# Substitutions in a minibinder against glucosamine--fructose-6-phosphate aminotransferase

The target is glucosamine--fructose-6-phosphate aminotransferase from Pseudomonadota.

Target sequence: MSEKFPMILLPASVGAWGADAFSSTLKAELERLRSDVLPIAHAVGAGNRLDDSDLGIIVNEVRSDESRIYARVGVFFAEIIDCVTCGGGSGMRDEAYCELSVTIDRATGEAGFVPL

Starting binder sequence: DKEISDPEYKEIVKELKEMLQEYLDNGGDEELYEEIIEEIEKLRYEFSDDSRMQRLARIMEKILNQ

Structure prediction before any mutation:
Amino acid sequence: MSEKFPMILLPASVGAWGADAFSSTLKAELERLRSDVLPIAHAVGAGNRLDDSDLGIIVNEVRSDESRIYARVGVFFAEIIDCVTCGGGSGMRDEAYCELSVTIDRATGEAGFVPL
Amino acid sequence: DKEISDPEYKEIVKELKEMLQEYLDNGGDEELYEEIIEEIEKLRYEFSDDSRMQRLARIMEKILNQ
């Protein structure tokens, strides 16, 4: 039985915790991830497609306890709206946005993502 | 009014994201808030018939009011 989806580690972010560069480090590390890891598909309309090739991350609230780091982050990405009259090629591309709760284990760097 | 080109749209989105991150980094500074709102309203006026720009404006306002 599988106890989890693919394990995601954010080692740079854990290493930067407590430093001024934490937020920029977390942003950069998350921007390398895609929608197979980040649960952002709910922010697109029914029948539309998601384009995660150029994610933008903003870091909002960050806090920690002894074992974990907690962050509220915003994810900018693209929604593709298919246009049947456009010859069946690429559709219209609109900005999409949603927020995630990120939890990072301070000992292992293991991260979890929950849509907000 | 006018429709925005893709390169111009991408530059505006980049600039707004940078302003937003600075606002959040400074704990929601009122001056930064007003600066972002003013920019959004200018874009709404200038690109009033551009649905992509109007959608971006709505997203930015939602973030600022949370």
């Amino acid at each position: 039985m599988s106890e989890k989806f693919p394990m995601i580690l954010l080692p740079a972010s854990v290493g930067a915790w407590g430093a001024d560069a934490f937020s920029s480090t977390l942003k950069a590390e998350l921007e390398r991830l895609r929608s197979d890891v980040l649960p952002i598909a709910h922010a697109v309309g029914a029948g539309n497609r998601l384009d995660d090739s150029d994610l933008g991350i903003i870091v909002n609230e960050v806090r920690s306890d002894e074992s974990r780091i907690y962050a509220r982050v915003g994810v900018f990405f693209a929604e593709i709206i298919d246009c049947v009259t456009c010859g069946g090629g690429s559709g219209m591309r609109d900005e999409a946005y949603c927020e995630l709760s990120v939890t990072i284990d301070r000992a292992t760097g293991e991260a979890g993502f929950v849509p907000l | 009014d006018k429709e925005i080109s893709d390169p111009e749209y991408k530059e505006i989105v980049k600039e707004l994201k940078e302003m937003l991150q600075e606002y959040l980094d400074n704990g929601g500074d009122e001056e930064l808030y007003e600066e972002i709102i003013e920019e959004i309203e200018k874009l709404r006026y200038e690109f009033s018939d551009d649905s992509r720009m109007q959608r971006l404006a709505r997203i930015m306002e939602k973030i600022l009011n949370q």

All structures and binding outcomes below are computed, and none comes from a measurement.

1. With Leu20→Gln in helix 1, the binder is predicted to bind much more loosely than the starting design, which remains the current lead. Leu20 rests against target Ile58 and Phe76, whereas the glutamine candidate yields no reliable bound structure. A polar amide probably suits this hydrophobic patch poorly.

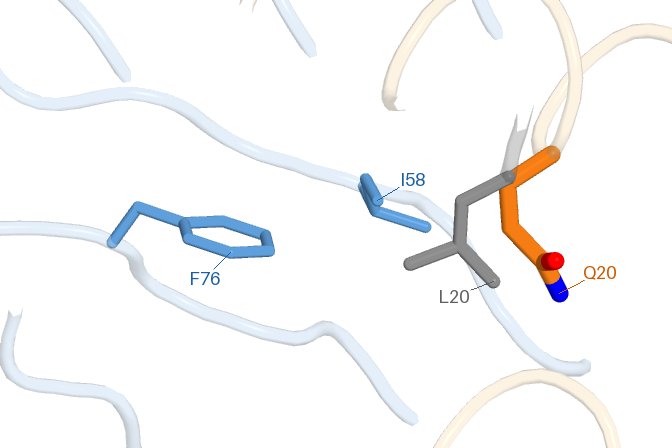
Leu20→Gln beside target Ile58 and Phe76, with the old side chain in gray, the new one in orange and target residues in blue. Only one of the repeated predictions is pictured each time, with dashes for its possible hydrogen bonds; only those that persist from model to model count as bonds in the text.

2. For Glu3→Pro, the predicted direction of binding is essentially flat, and the substitution is not kept. Neither residue in this N-terminal loop makes lasting contact with the target, which may explain the indifference.

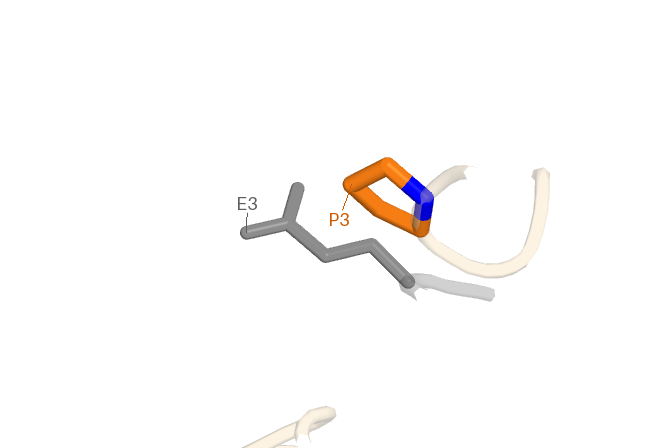
Glu3→Pro, with no target residue close enough to show.

3. Ile63→Met in helix 3 is expected to make a far looser binder than the current lead and is discarded. Ile63 lies against target Phe76 and Tyr97, but with methionine the binder cannot be placed with confidence. Both residues are hydrophobic, so the branched shape of isoleucine may matter.

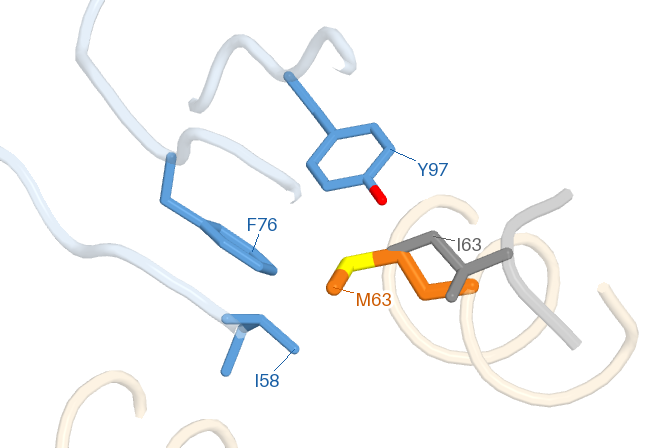
Ile63→Met near target Ile58, Phe76 and Tyr97.

4. The computed call on Tyr33→Lys/Arg55→Lys is neutral, and the current lead stands. Position 33, in helix 2, has no stable target contact either way. In helix 3, Arg55 forms a salt bridge with target Glu79, touches Asp94 and hydrogen-bonds to the Glu95 backbone. Lysine loses that hydrogen bond but pairs with both Glu79 and Asp94, so the changes may offset each other.

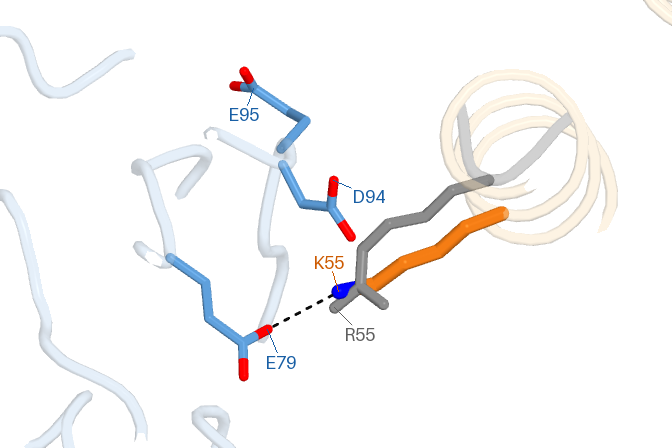
Arg55→Lys near target Glu79, Asp94 and Glu95.

5. After Glu18→Asp in helix 1, the binder is predicted to hold the target more tightly, and this candidate becomes the current lead. Neither acid engages the target consistently, and two salt bridges disappear: binder Lys17 with target Glu95, and binder Arg55 with target Glu79. The contacts do not explain the gain.

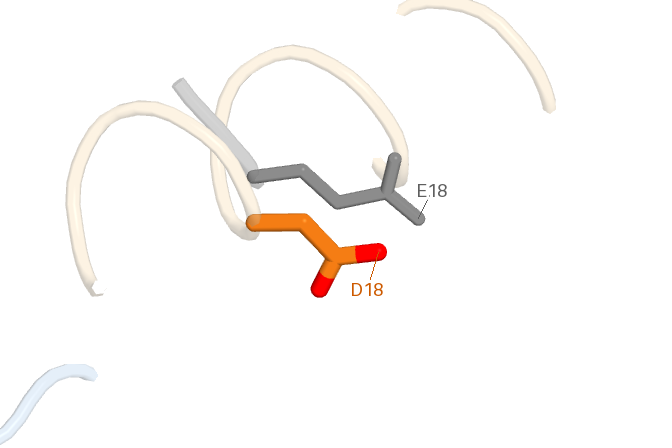
Glu18→Asp, with no target residue within drawing range.

6. With Ile59→Leu in helix 3, modelled binding is about as before, and isoleucine stays. Leucine retains contact with target Glu95 and Tyr97 but not Phe76, while neighboring contacts around Glu95 rearrange. The site appears to accept either aliphatic shape.

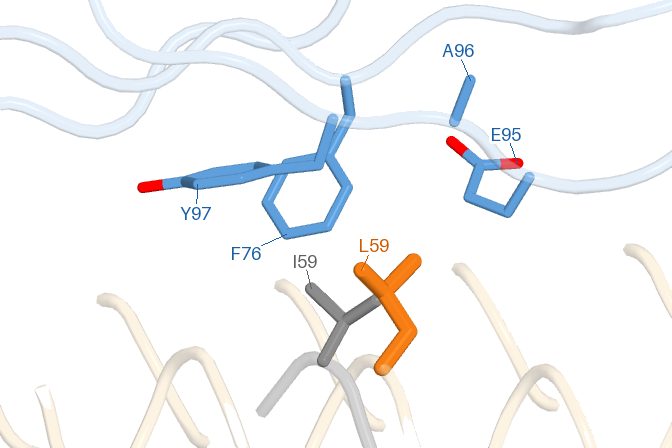
Ile59→Leu near target Phe76, Glu95, Ala96 and Tyr97.

7. For Leu56→Lys in helix 3, predicted binding moves downward, and the substitution is dropped. Leucine touches target Glu95; lysine adds a salt bridge to it and reaches Phe76, while binder Ile59 loses contact with Glu95. The new ion pair may not repay the cost of placing a charge beside an aromatic surface.

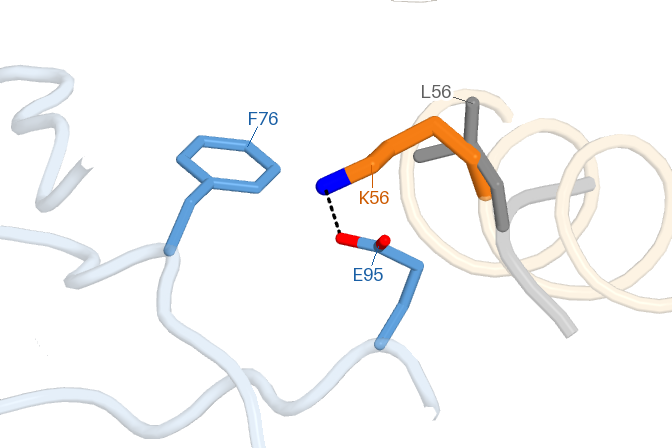
Leu56→Lys beside target Phe76 and Glu95.

8. Asp25→Glu in helix 1 is expected to give a much looser binder, so the current lead is unchanged. Aspartate only grazes target Ser23, and glutamate has no persistent partner. Binder Leu56 loses contact with target Glu95, while the salt bridges of binder Lys17 and Arg55 return. These shifts do not readily account for so large a decline.

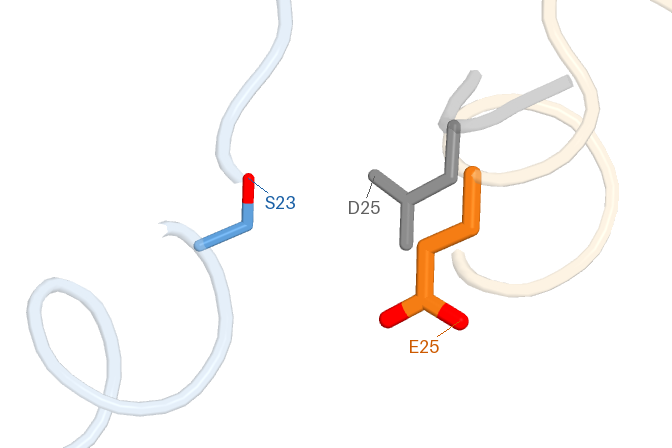
Asp25→Glu near target Ser23.

9. The computed call on Lys17→Thr in helix 1 is favorable, and the candidate becomes the current lead. Threonine preserves the contact with target Phe76 and adds a hydrogen bond to target Lys27. Binder Tyr9 and Lys10 also settle against target Glu95 and Asp54, respectively, although some other contacts lapse. A short, uncharged side chain plausibly fits better between an aromatic ring and a positive charge.

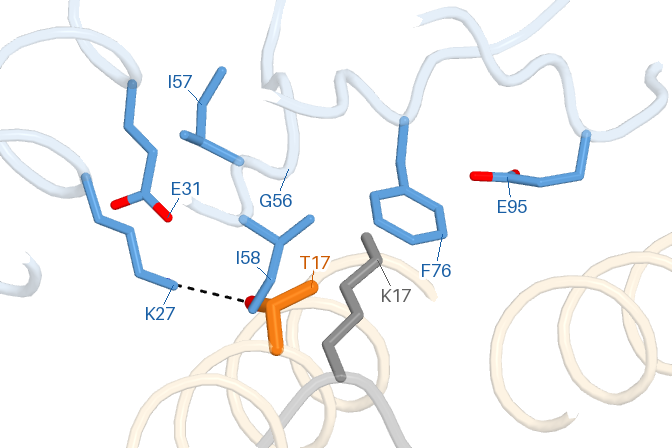
Lys17→Thr among target residues including Lys27, Ile58 and Phe76.

10. After Arg52→Gln/Arg55→Ala in helix 3, the binder is predicted to hold on more tightly, and both substitutions enter the current lead. Arg52 forms a salt bridge with target Glu95 but sits near the like-charged Arg93. Glutamine still lies along target Arg93, Asp94 and Glu95, and hydrogen-bonds to Glu95. Ala55 gives up a salt bridge with target Asp94 and touches only Glu95. Relief of charge repulsion may contribute, but neither substitution can be credited alone.

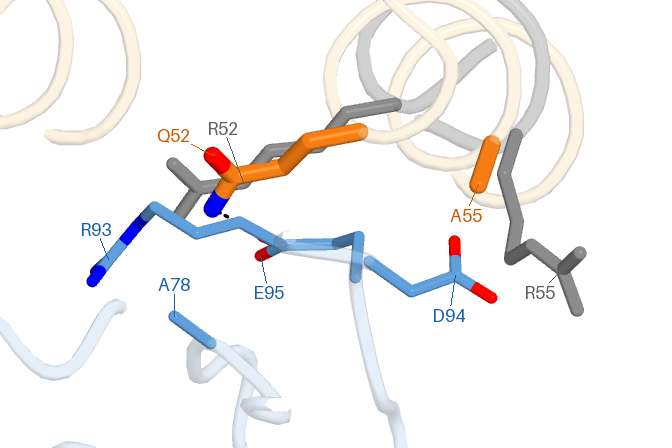
Arg52→Gln/Arg55→Ala near target Arg93, Asp94 and Glu95.

11. With Lys2→Leu/Gln52→Glu, the binder is predicted to bind more loosely, and the pair is set aside. Position 2, in the N-terminal loop, makes no regular target contact in either form. Glu52 gains a salt bridge with target Arg93 but replaces the hydrogen bond to Glu95 with a close approach of like charges. This candidate cannot separate the two effects.

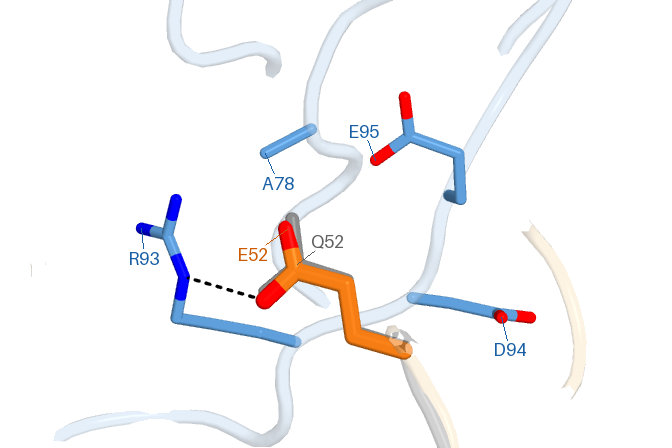
Gln52→Glu, from the double substitution, near target Arg93, Asp94 and Glu95.

12. For Gln52→Glu alone, the predicted direction is downward, and glutamine is retained. Glutamate again pairs with target Arg93 and sits near the negative Glu95. This substitution is therefore enough to produce a decline, probably because repulsion and the lost hydrogen bond outweigh the salt bridge.

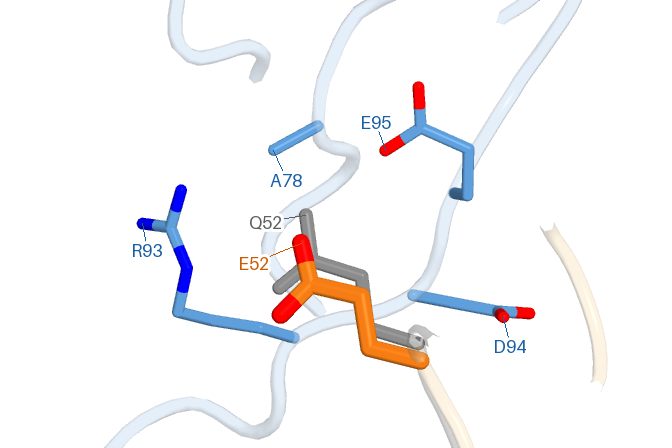
Gln52→Glu on its own, near target Arg93, Asp94 and Glu95.

13. Val13→Lys in helix 1 is expected to leave the binder neither tighter nor looser and is not adopted. Valine just brushes target Gly56. Lysine reaches Phe76, forms salt bridges with Asp54 and Glu95, and hydrogen-bonds to the Asp54 backbone. The cost of immobilizing and desolvating a long, charged side chain may cancel these additions.

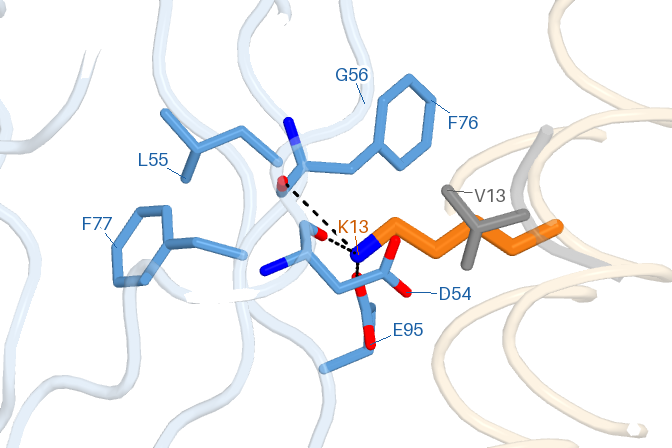
Val13→Lys near target Asp54, Gly56, Phe76 and Glu95.

14. The computed call on Glu38→Gly in helix 2 is neutral, and the current lead stands. Neither residue makes sustained contact with the target. Glycine generally destabilizes helices, but no such cost is evident in predicted binding.

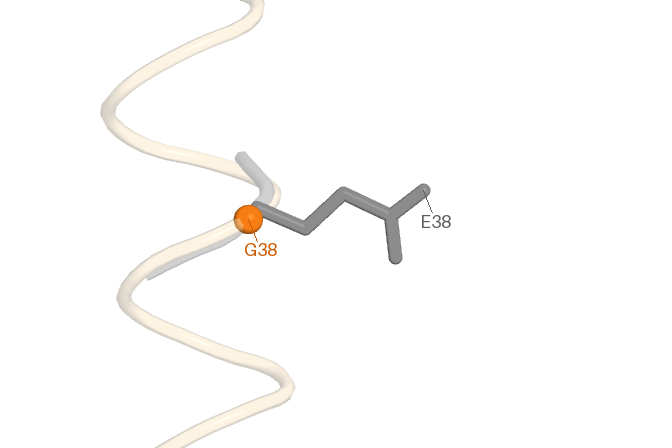
Glu38→Gly, with no target residue near enough to appear.

15. After Ile59→Ser, the binder is predicted to hold the target more loosely, so isoleucine stays. Serine trades packing against target Phe76, Glu95 and Tyr97 for a hydrogen bond to Glu95, and binder Tyr9 and Gln52 lose their own hydrogen bonds to that residue. Since leucine is tolerated here, the position seems to need nonpolar bulk.

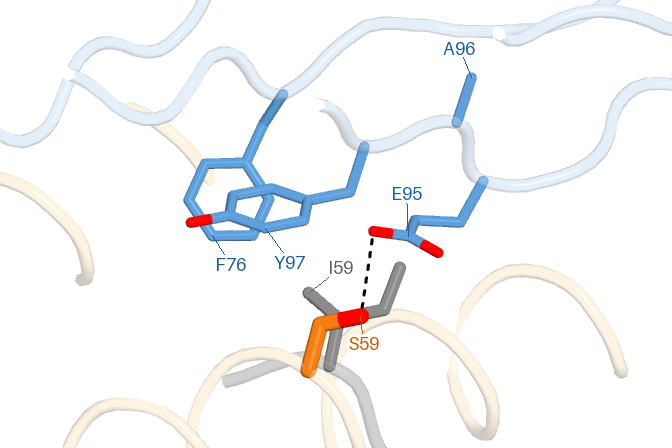
Ile59→Ser near target Phe76, Glu95, Ala96 and Tyr97.

16. With Ala55→Gly, modelled binding is roughly unchanged, and alanine is kept. Contact with target Glu95 becomes marginal, while binder Ser51 and Gln52 gain hydrogen bonds to target Asp94 and Arg93, respectively. Either the methyl group contributes little or these bonds compensate for it.

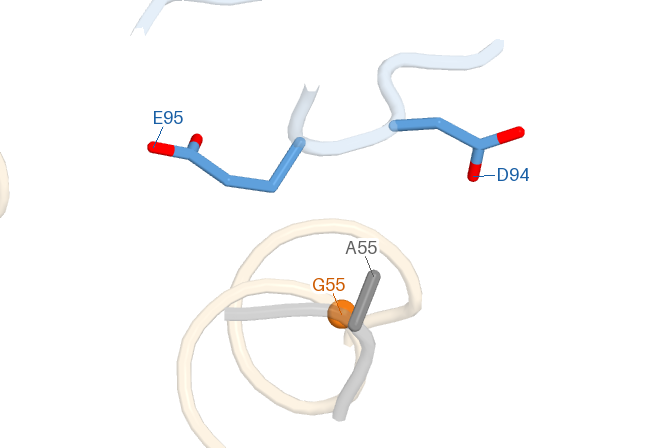
Ala55→Gly beside target Asp94 and Glu95.

17. For Gln52→Tyr/Ile63→Tyr, predicted binding moves downward, and neither substitution is carried forward. Tyr52 keeps the glutamine's contacts and extends to target Ala78. Tyr63 keeps those with target Ile58, Phe76 and Tyr97 and adds a hydrogen bond to Asn60. However, binder Tyr9 loses its packing against target Glu95, as does Leu56 against Phe76. The larger rings may unsettle the fit, though their separate roles are unresolved.

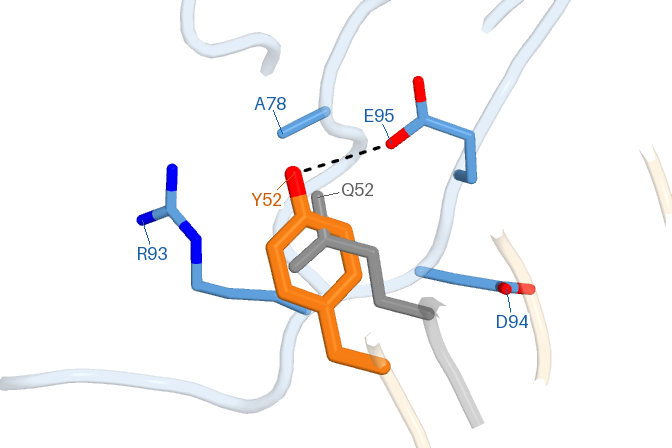
Gln52→Tyr, from the double substitution, near target Ala78, Arg93, Asp94 and Glu95.

18. Gln52→Phe is expected to make a looser binder than the current lead and is discarded. Phenylalanine covers the same target residues, Arg93 to Glu95, and its backbone hydrogen-bonds to that of Arg93. Its ring cannot replace the glutamine's hydrogen bond to Glu95, and binder Tyr9 also loses hold of that residue. This charged stretch appears to suit an amide better than an aromatic ring.

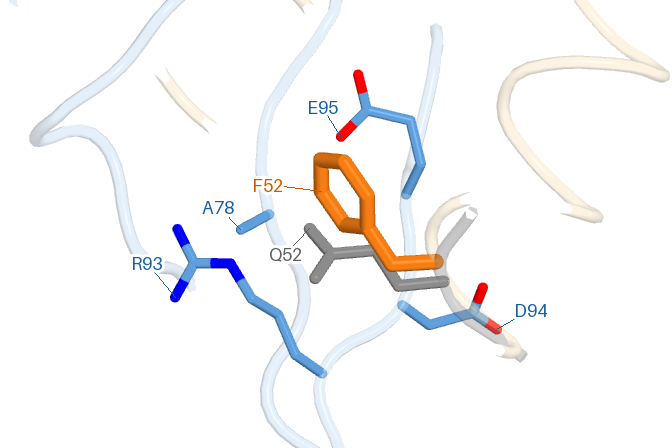
Gln52→Phe near target Ala78, Arg93, Asp94 and Glu95.

19. The computed call on Leu56→Gln is strongly unfavorable, and leucine is retained. Glutamine touches target Phe76 and Glu95 as leucine does, but binder Thr17 loses contact with target Ile58, and binder Gln52 loses its hydrogen bond to target Glu95. Together with the lysine result, this suggests that position 56 needs a nonpolar side chain.

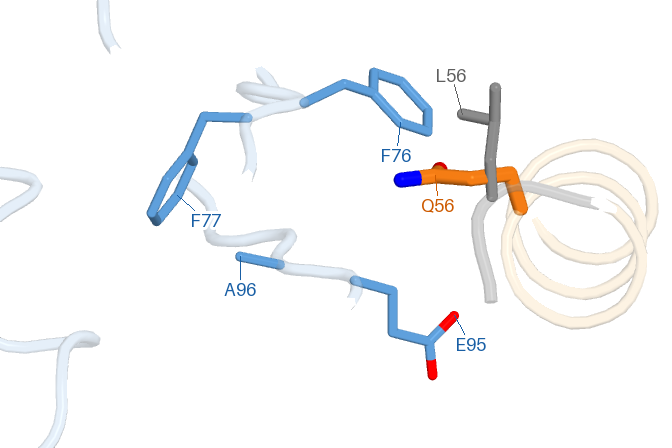
Leu56→Gln near target Phe76, Phe77, Glu95 and Ala96.

The best design overall is candidate 10, which carries Lys17→Thr/Glu18→Asp/Arg52→Gln/Arg55→Ala. It is predicted to bind far better than the starting design, with a confidently modelled interface.

Final binder sequence: DKEISDPEYKEIVKELTDMLQEYLDNGGDEELYEEIIEEIEKLRYEFSDDSQMQALARIMEKILNQ

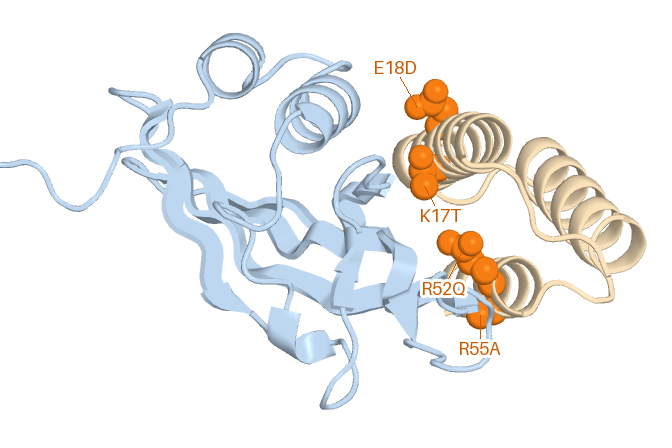
The final complex, with the target in pale blue, the binder in pale orange and side chains that differ from the start as orange spheres.

The predictions favor a binder that covers the target's hydrophobic strand residues Ile58, Phe76 and Tyr97 with Leu20, Leu56, Ile59, Met60 and Ile63. Polar replacements at binder positions 20, 56 and 59 are disfavored. Position 59 accepts leucine, whereas position 63 does not accept methionine, and Met60 is untested.

Around this core, the predictions favor uncharged polar residues: Thr17 toward target Lys27, and Gln52, rather than glutamate or phenylalanine, between target Arg93 and Glu95. Binder Tyr9 and Gln21 supply further hydrogen bonds, to target Glu95 and the Val59 backbone, and a small residue suffices at position 55. Aspartate is preferred to glutamate at binder positions 18 and 25 for reasons that remain unclear, although Asp18 does pair with target Lys27 in the final model. Adding salt bridges or contacts is not in itself predicted to strengthen binding, and is best avoided where it sacrifices the nonpolar core.